The target is a divergent AAA domain-containing protein from Lachnospiraceae, possibly just one domain of it.

Target sequence: MDQEKLRITLQIGETIAVEFKRCSNRIENDVYQSVCSFLNRFGGDIYLGVEDDGTVCGVPENAAGDMVKNFIKIISNPNMFTPTIYLSPEIIKYEEKTIIHIHIPISAEVHSFKKEVYDRVDDADVKVTATAQLAMMYIRK

The starting binder is a 92-residue miniprotein: QIVIRDIEIPDEDDEKVPAKVIQDKNSPDYLLEDEGAEFIIELTYKGEIYTFKAKKGKDGSAYGLPSKKKFSPEEKKIINLILIVIQLINNQ

Co-folded model of the target and the binder:
Amino acid sequence: MDQEKLRITLQIGETIAVEFKRCSNRIENDVYQSVCSFLNRFGGDIYLGVEDDGTVCGVPENAAGDMVKNFIKIISNPNMFTPTIYLSPEIIKYEEKTIIHIHIPISAEVHSFKKEVYDRVDDADVKVTATAQLAMMYIRK
Amino acid sequence: QIVIRDIEIPDEDDEKVPAKVIQDKNSPDYLLEDEGAEFIIELTYKGEIYTFKAKKGKDGSAYGLPSKKKFSPEEKKIINLILIVIQLINNQ
Repeated sequence: MDQEKLRITLQIGETIAVEFKRCSNRIENDVYQSVCSFLNRFGGDIYLGVEDDGTVCGVPENAAGDMVKNFIKIISNPNMFTPTIYLSPEIIKYEEKTIIHIHIPISAEVHSFKKEVYDRVDDADVKVTATAQLAMMYIRK
Repeated sequence: QIVIRDIEIPDEDDEKVPAKVIQDKNSPDYLLEDEGAEFIIELTYKGEIYTFKAKKGKDGSAYGLPSKKKFSPEEKKIINLILIVIQLINNQ
């Protein structure tokens, strides 16, 4: 990870392409909603162990490995994440704190998490419920 | 030589925003493949032109170079559009 790029990312804050999540020792559903929304839009980067204001609080170093394993298990489970995708989060150090970084590419498909489709609008994940909106998502692929 | 890449991106209302990625290929400091290469992103958004400097990092991906630390909600809209352009560059 480029440390200057990370410093500037933390300075700018959350955007259409960047999400910060304060995590303890497990990854919650809102992270997977963001993975889904990023895949369905322009891709992006999720940083676990970072507060909304860009402050690095870290994740527990002794839990980070298991958190990564569980993340991969969820996105590879077709009952949870459809279509599935392989992503490989990386564990990084920043100013003596442990961060989990998840890079999400642009996908050629429309993804869902727990059977709900999420789109990315500015810095927010938005559940897609209208048939016309869903059709637009497939068209823009 | 100045190289211009034309890109079209959606704004917050799904309206089309023209963008240009501008790099001088004849300068040894301007090549997109080189670490530290700088380039300009020019947006035409709601009738106004915005420019934003970006550079290529050590990991081979581009990132924006903001001129300040705090952004108003309107400025954040422009930052989001710039970052979409950067995401498209990085996924080519």

The site on the target runs from D2 along a helical face (E4, K5, I8, Q11, I12) into the loop from G13 to A17. It also includes R41 to G44, P105, I106 and D122. The binder meets it with strands, loops and a helix.

Structures and effects alike are computed rather than measured, with each outcome resting on how a structure prediction model scores the interface. Every mutant is made from the baseline, the best design so far, and compared with it. Replacements always refer to the binder.

I84, in the binder's helix, packs against target I16 and F42. What does I84V do?

Prediction: The score is essentially unchanged, and the baseline stays. Valine reaches both partners, so isoleucine's extra carbon appears dispensable.

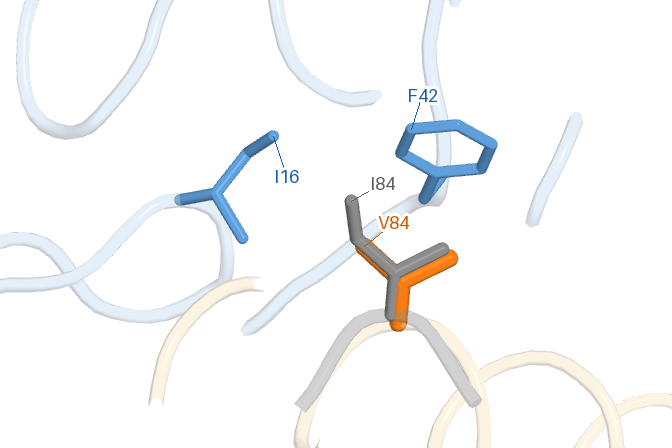
I84V beside target I16 and F42, with the old side chain gray, the new one orange and target residues blue. The close-ups each come from a single predicted structure, whose polar contacts are dashed; a bond that most other predictions lack is treated as absent in the text.

In the same helix, I79 grazes target I12 and T15, while N80 packs on T15 and I16 and hydrogen-bonds to the I16 backbone. How does I79A/N80S fare?

Prediction: It ranks lower and is dropped. S80 keeps the hydrogen bond but stops packing on I16, and A79 only brushes I12. Binder F71 gains contact with I12, but K68 and K76 lose hydrogen bonds and Q87 leaves target A17. Smaller side chains may seat the helix less well, though neither replacement can be blamed alone.

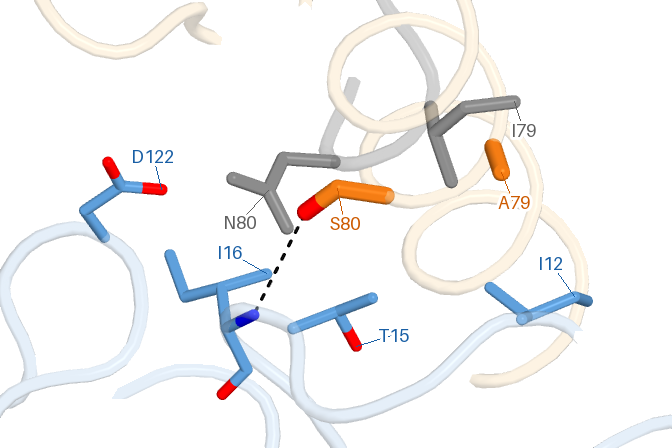
I79A/N80S with target I12, T15, I16 and D122.

Binder Y63 sits on a strand and lies against target K5 and I8. What follows from Y63R?

Prediction: Predicted affinity falls sharply, and the model cannot place the binder reliably. Arginine probably fails to replace the ring's flat packing surface, and it brings positive charge near K5. Tyrosine stays.

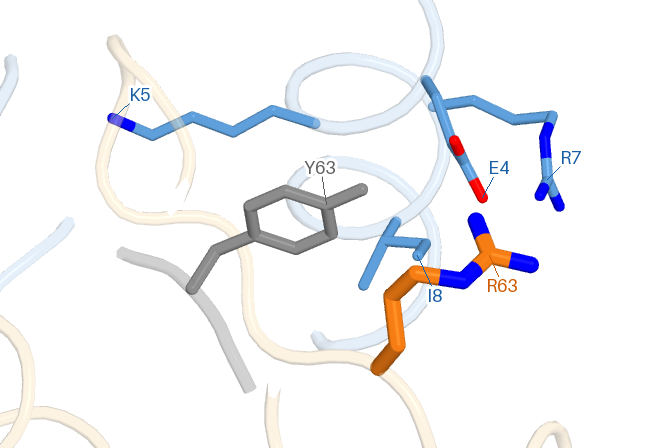
Y63R laid onto the earlier design's pose, with target E4, K5, R7 and I8.

Near the end of the binder's helix, N91 rests on target I106. How does N91I compare?

Prediction: The mutant is inferior by the score and is discarded. I91 still packs on I106, and binder Y63 adds contact with target E4, so the contacts do not explain the decline.

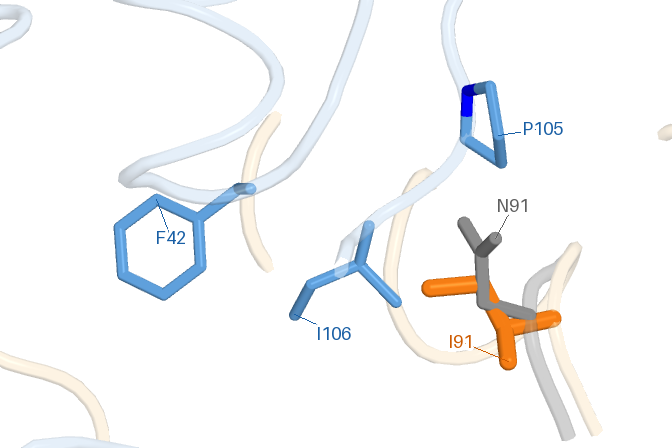
N91I with target F42, P105 and I106.

D59, in a binder loop, forms a salt bridge with target K5. What is the effect of D59E?

Prediction: It is strongly disfavored by the calculation, with no dependable pose, and is rejected. Glutamate keeps the charge but adds a methylene, suggesting that the loop needs aspartate's particular length or shape.

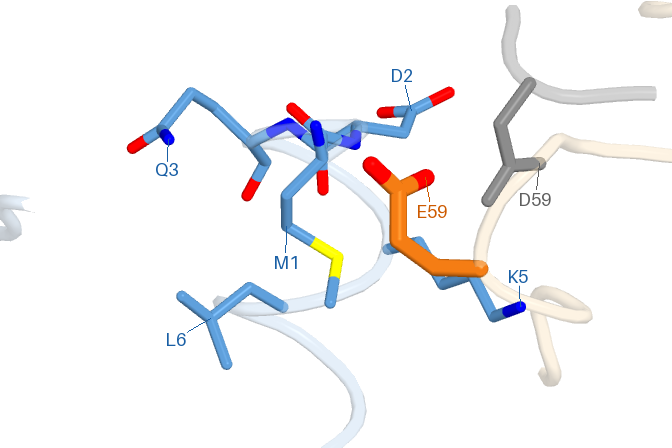
D59E laid onto the earlier design's pose, with target M1, D2, Q3, K5 and L6.

What happens when the same K5-pairing aspartate is changed by D59P?

Prediction: This mutant ranks far lower, and its placement is uncertain. Proline removes the charge and the backbone NH while restricting the loop. Both replacements may disturb local geometry that aspartate supports, and D59 is retained.

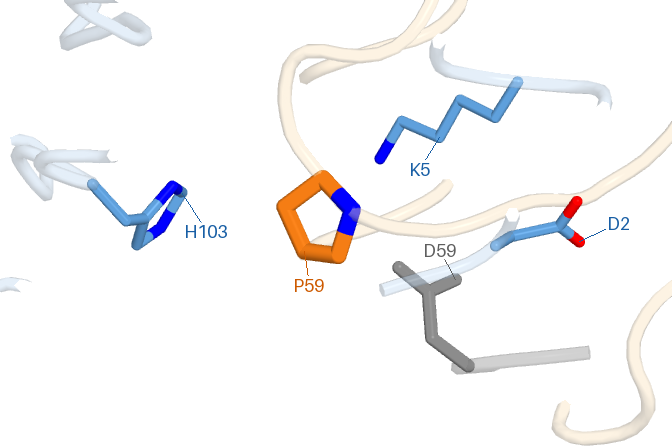
D59P laid onto the earlier design's pose, with target D2, K5 and H103.

Binder I79 makes only glancing contact with target I12 and T15. Where does I79Y rank?

Prediction: Far below the baseline, which stands. No convincing complex emerges. The large ring may crowd the interface or the binder's own core; with the alanine-containing mutant, this hints that a medium-sized side chain fits best.

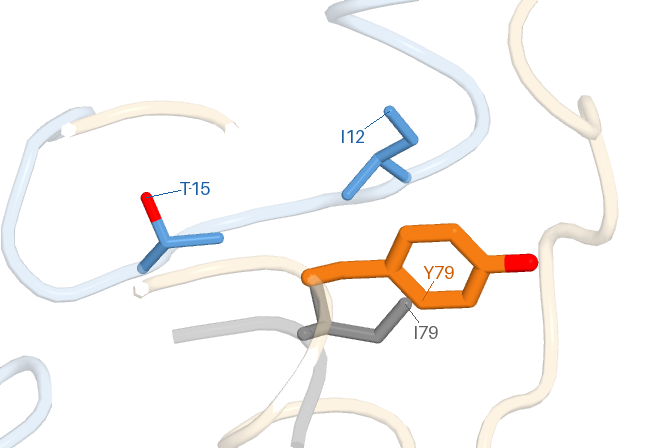
I79Y with target I12 and T15.

I82, also in the binder's helix, has no persistent contact with the target. What comes of I82T?

Prediction: Predicted affinity increases, and the mutant becomes the baseline. T82 makes no lasting contact either, but binder F71 now packs on target I12. The smaller, more polar residue may act indirectly, through the binder's own packing.

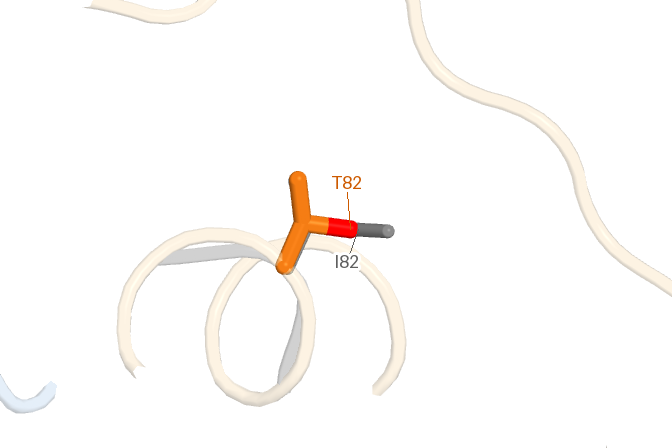
I82T, with no target residue close enough to be drawn.

In this baseline, helix residue K76 packs on target I12 and hydrogen-bonds to the backbone of I12 and E14. How does K76R perform?

Prediction: It is superior by the score and is carried forward with T82. Arginine keeps both backbone partners, although packing on I12 is lost here and at binder F71. Its guanidinium group offers several hydrogen-bond donors and may hold the loop's carbonyls with better geometry.

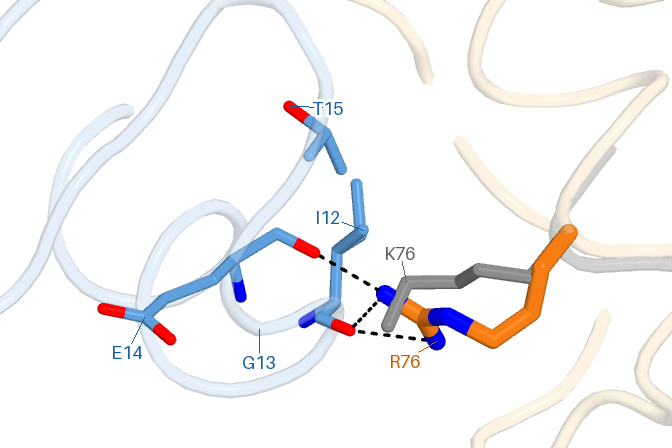
K76R with target I12, G13, E14 and T15.

Binder I84 covers target I16 and F42. One helical turn along, Q87 packs on A17 and F42 and hydrogen-bonds to the F42 backbone. What does I84M/Q87R do?

Prediction: Predicted affinity decreases steeply, no trustworthy pose remains, and the pair is dropped. Both new side chains are longer and might overfill this patch, but their effects cannot be separated.

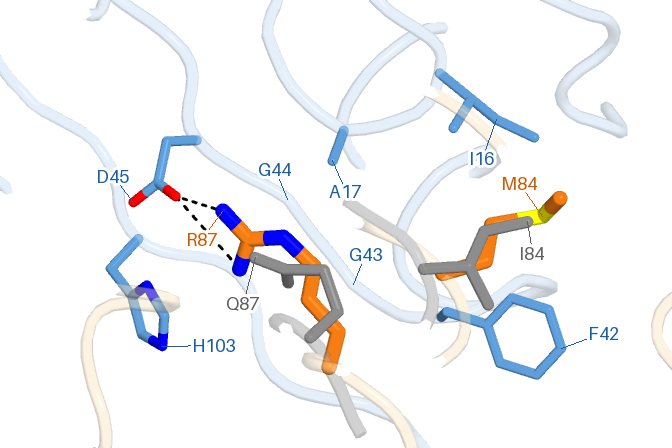
I84M/Q87R with target I16, A17, F42, G43, G44, D45 and H103.

The ring of binder Y63 still lies on target K5 and I8. What is the outcome of Y63Q?

Prediction: The mutant is far inferior by the score, with an unresolved binding pose, and is set aside. Glutamine is neutral, so arginine's charge was probably not the whole problem earlier. Both replacements remove the aromatic surface.

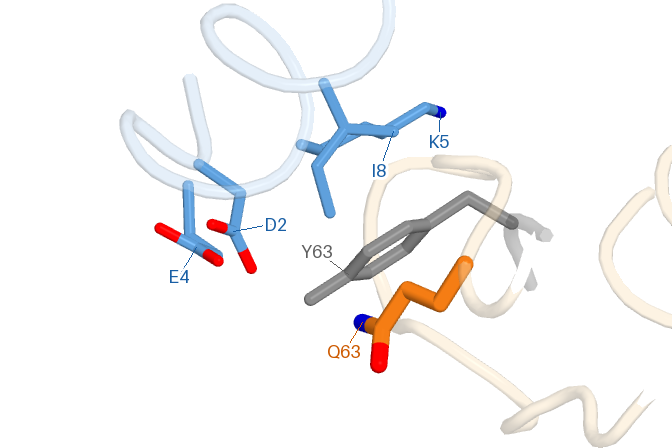
Y63Q laid onto the earlier design's pose, with target D2, E4, K5 and I8.

At that same contact with target K5 and I8, how does Y63F fare?

Prediction: Predicted affinity rises, and F63 joins the baseline. Phenylalanine packs on E4 as well as K5 and I8, and binder K55 regains the salt bridge to E4 seen in the starting design. The ring seems to be what counts, covering I8 and the hydrocarbon portions of the charged side chains, perhaps more snugly without the hydroxyl.

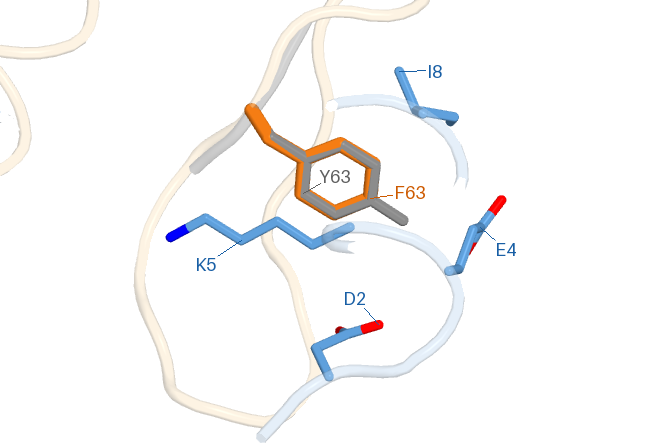
Y63F with target D2, E4, K5 and I8.

On neighboring binder strands, K55 pairs with target E4, and F63 covers E4, K5 and I8. What follows from K55R/F63L?

Prediction: The calculation strongly disfavors the pair, which yields no reliable pose and is not kept. Losing the ring fits the pattern at position 63, but K55R may also contribute, so leucine is not judged on its own.

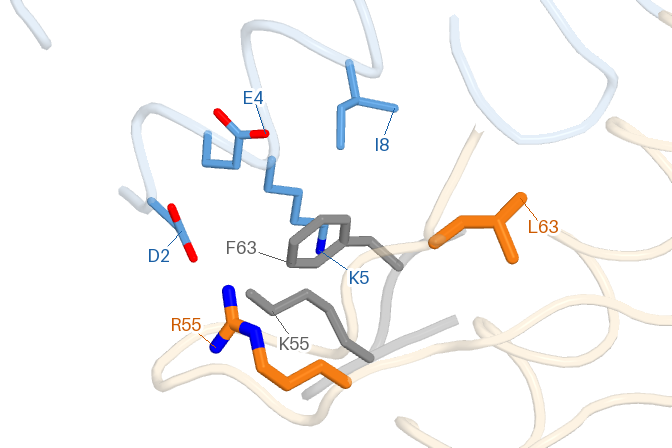
K55R/F63L with target D2, E4, K5 and I8.

Binder strand residue G64 scarcely reaches target I8, while L83 in the helix packs on T15. How does G64M/L83A compare?

Prediction: It ranks higher, and both replacements enter the baseline. M64 packs on I12, A83 only skims T15, I16 and A17, and binder K69 loses contact with target Q11. Methionine may supply nonpolar cover while alanine makes room, but neither is tested separately.

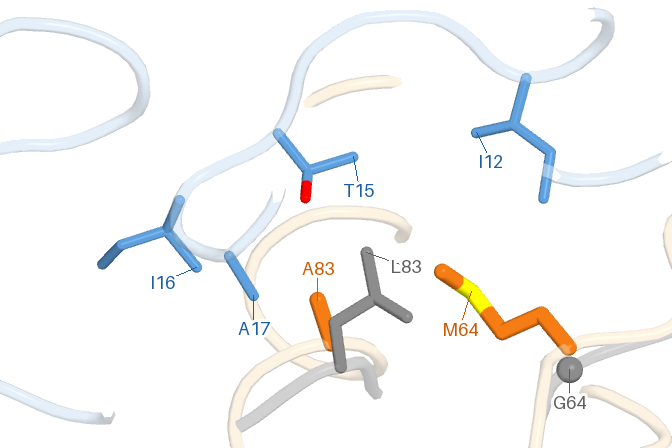
G64M/L83A with target I12, T15, I16 and A17.

G57, on a binder strand, lightly touches target D2. What is the effect of G57A?

Prediction: The score holds about level, so glycine stays. A57 packs on D2 and binder K55 on E4, but binder E35 comes near the like-charged D2, and D59 loses its salt bridge to K5. Gains and losses may cancel. That bridge alone therefore seems unlikely to explain the sensitivity of D59.

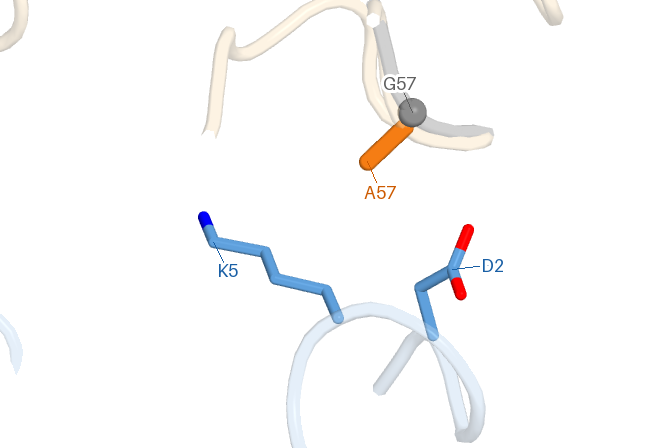
G57A with target D2 and K5.

Binder I4, on the first strand, has no stable target contact, and loop residue E12 just brushes target D122. Where does I4L/E12K rank?

Prediction: Lower than the baseline, so it is dropped. L4 remains away from the interface, K12 grazes target R41, V121 and M136, and binder K68 loses its backbone hydrogen bond to Q11. A positive charge near R41 could be unfavorable, though I4L might also disturb the fold.

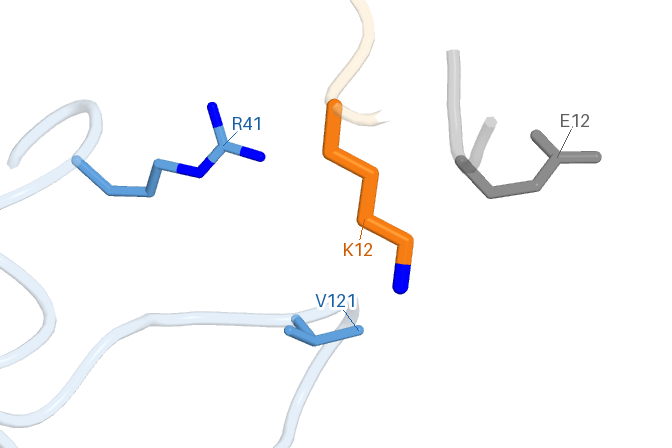
The E12K replacement with target R41 and V121, the old binder laid onto the new pose.

N90, late in the binder's helix, makes no regular contact with the target. What comes of N90E?

Prediction: Predicted affinity falls a long way, and N90 is kept. E90 does not engage the target either, yet binder P10 leaves F42, and the K55 and D59 salt bridges to E4 and K5 disappear. D59 instead packs on target M1 and hydrogen-bonds with D2 and K5. The added charge may shift the whole binder, though the contacts do not show how.

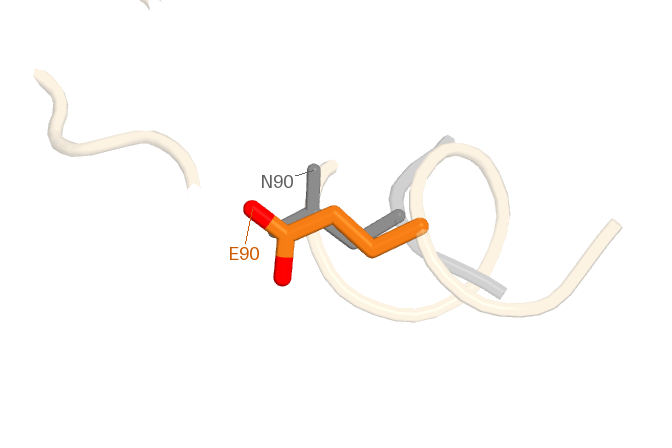
N90E, with no target residue close enough to be drawn.

Binder loop residue E35 has no sustained target contact, and G57 sits at the edge of target D2. What does E35P/G57A do?

Prediction: It ranks about even, leaving the baseline in place. P35 stays clear of the target, A57 packs on D2 and K5, and binder K55 packs on E4, while the D59 salt bridge is again lost. Removing the acid that approached D2 in the G57A mutant brings no evident benefit.

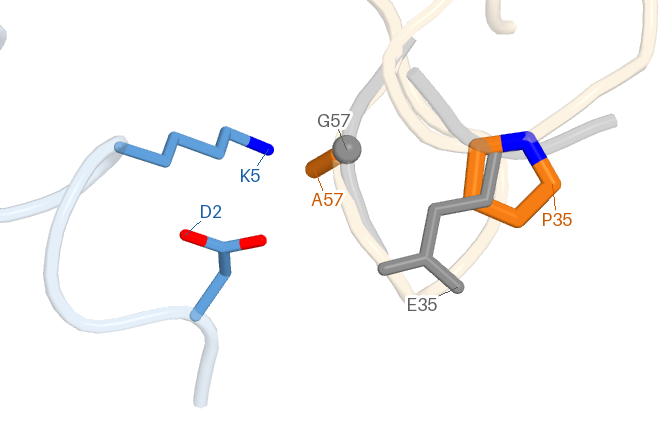
E35P/G57A with target D2 and K5.

The best design overall carries Y63F/G64M/K76R/I82T/L83A. It ranks far higher than the start, and its predicted interface is confident.

Final sequence: QIVIRDIEIPDEDDEKVPAKVIQDKNSPDYLLEDEGAEFIIELTYKGEIYTFKAKKGKDGSAFMLPSKKKFSPEERKIINLTAIVIQLINNQ

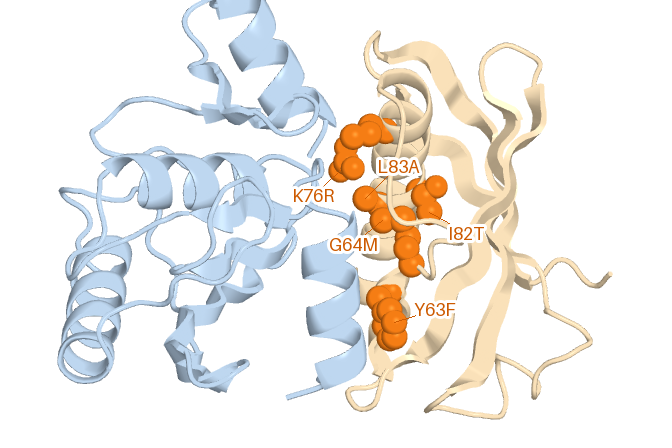
The final complex, with the target pale blue, the binder pale orange and side chains that differ from the start as orange spheres.

Against the target's helix, the predictions favor an aromatic ring at binder position 63, preferably phenylalanine, over E4, K5 and I8. Binder M64 and P66 extend the nonpolar cover to I12, with M64 supported only together with A83. Around this patch, K55 pairs with target E4, and position 59, beside K5, prefers aspartate.

Along the target's loops, the predictions favor hydrogen bonds to the backbone: binder R76 to I12 and E14, N80 to I16, Q87 to F42 and N91 to I106. Target I16 and F42 suit a compact branched side chain at binder position 84, either isoleucine or valine. Binder P10 on F42 and D14 opposite R41 complete the interface, though neither is varied. Away from the target, threonine is preferred to isoleucine at position 82.

The calculations argue against losing the ring at 63, glutamate or proline at 59, tyrosine at 79, glutamate at 90 and isoleucine at 91. They also disfavor shrinking 79 and 80 together, lengthening 84 and 87 together, and the I4L/E12K pair.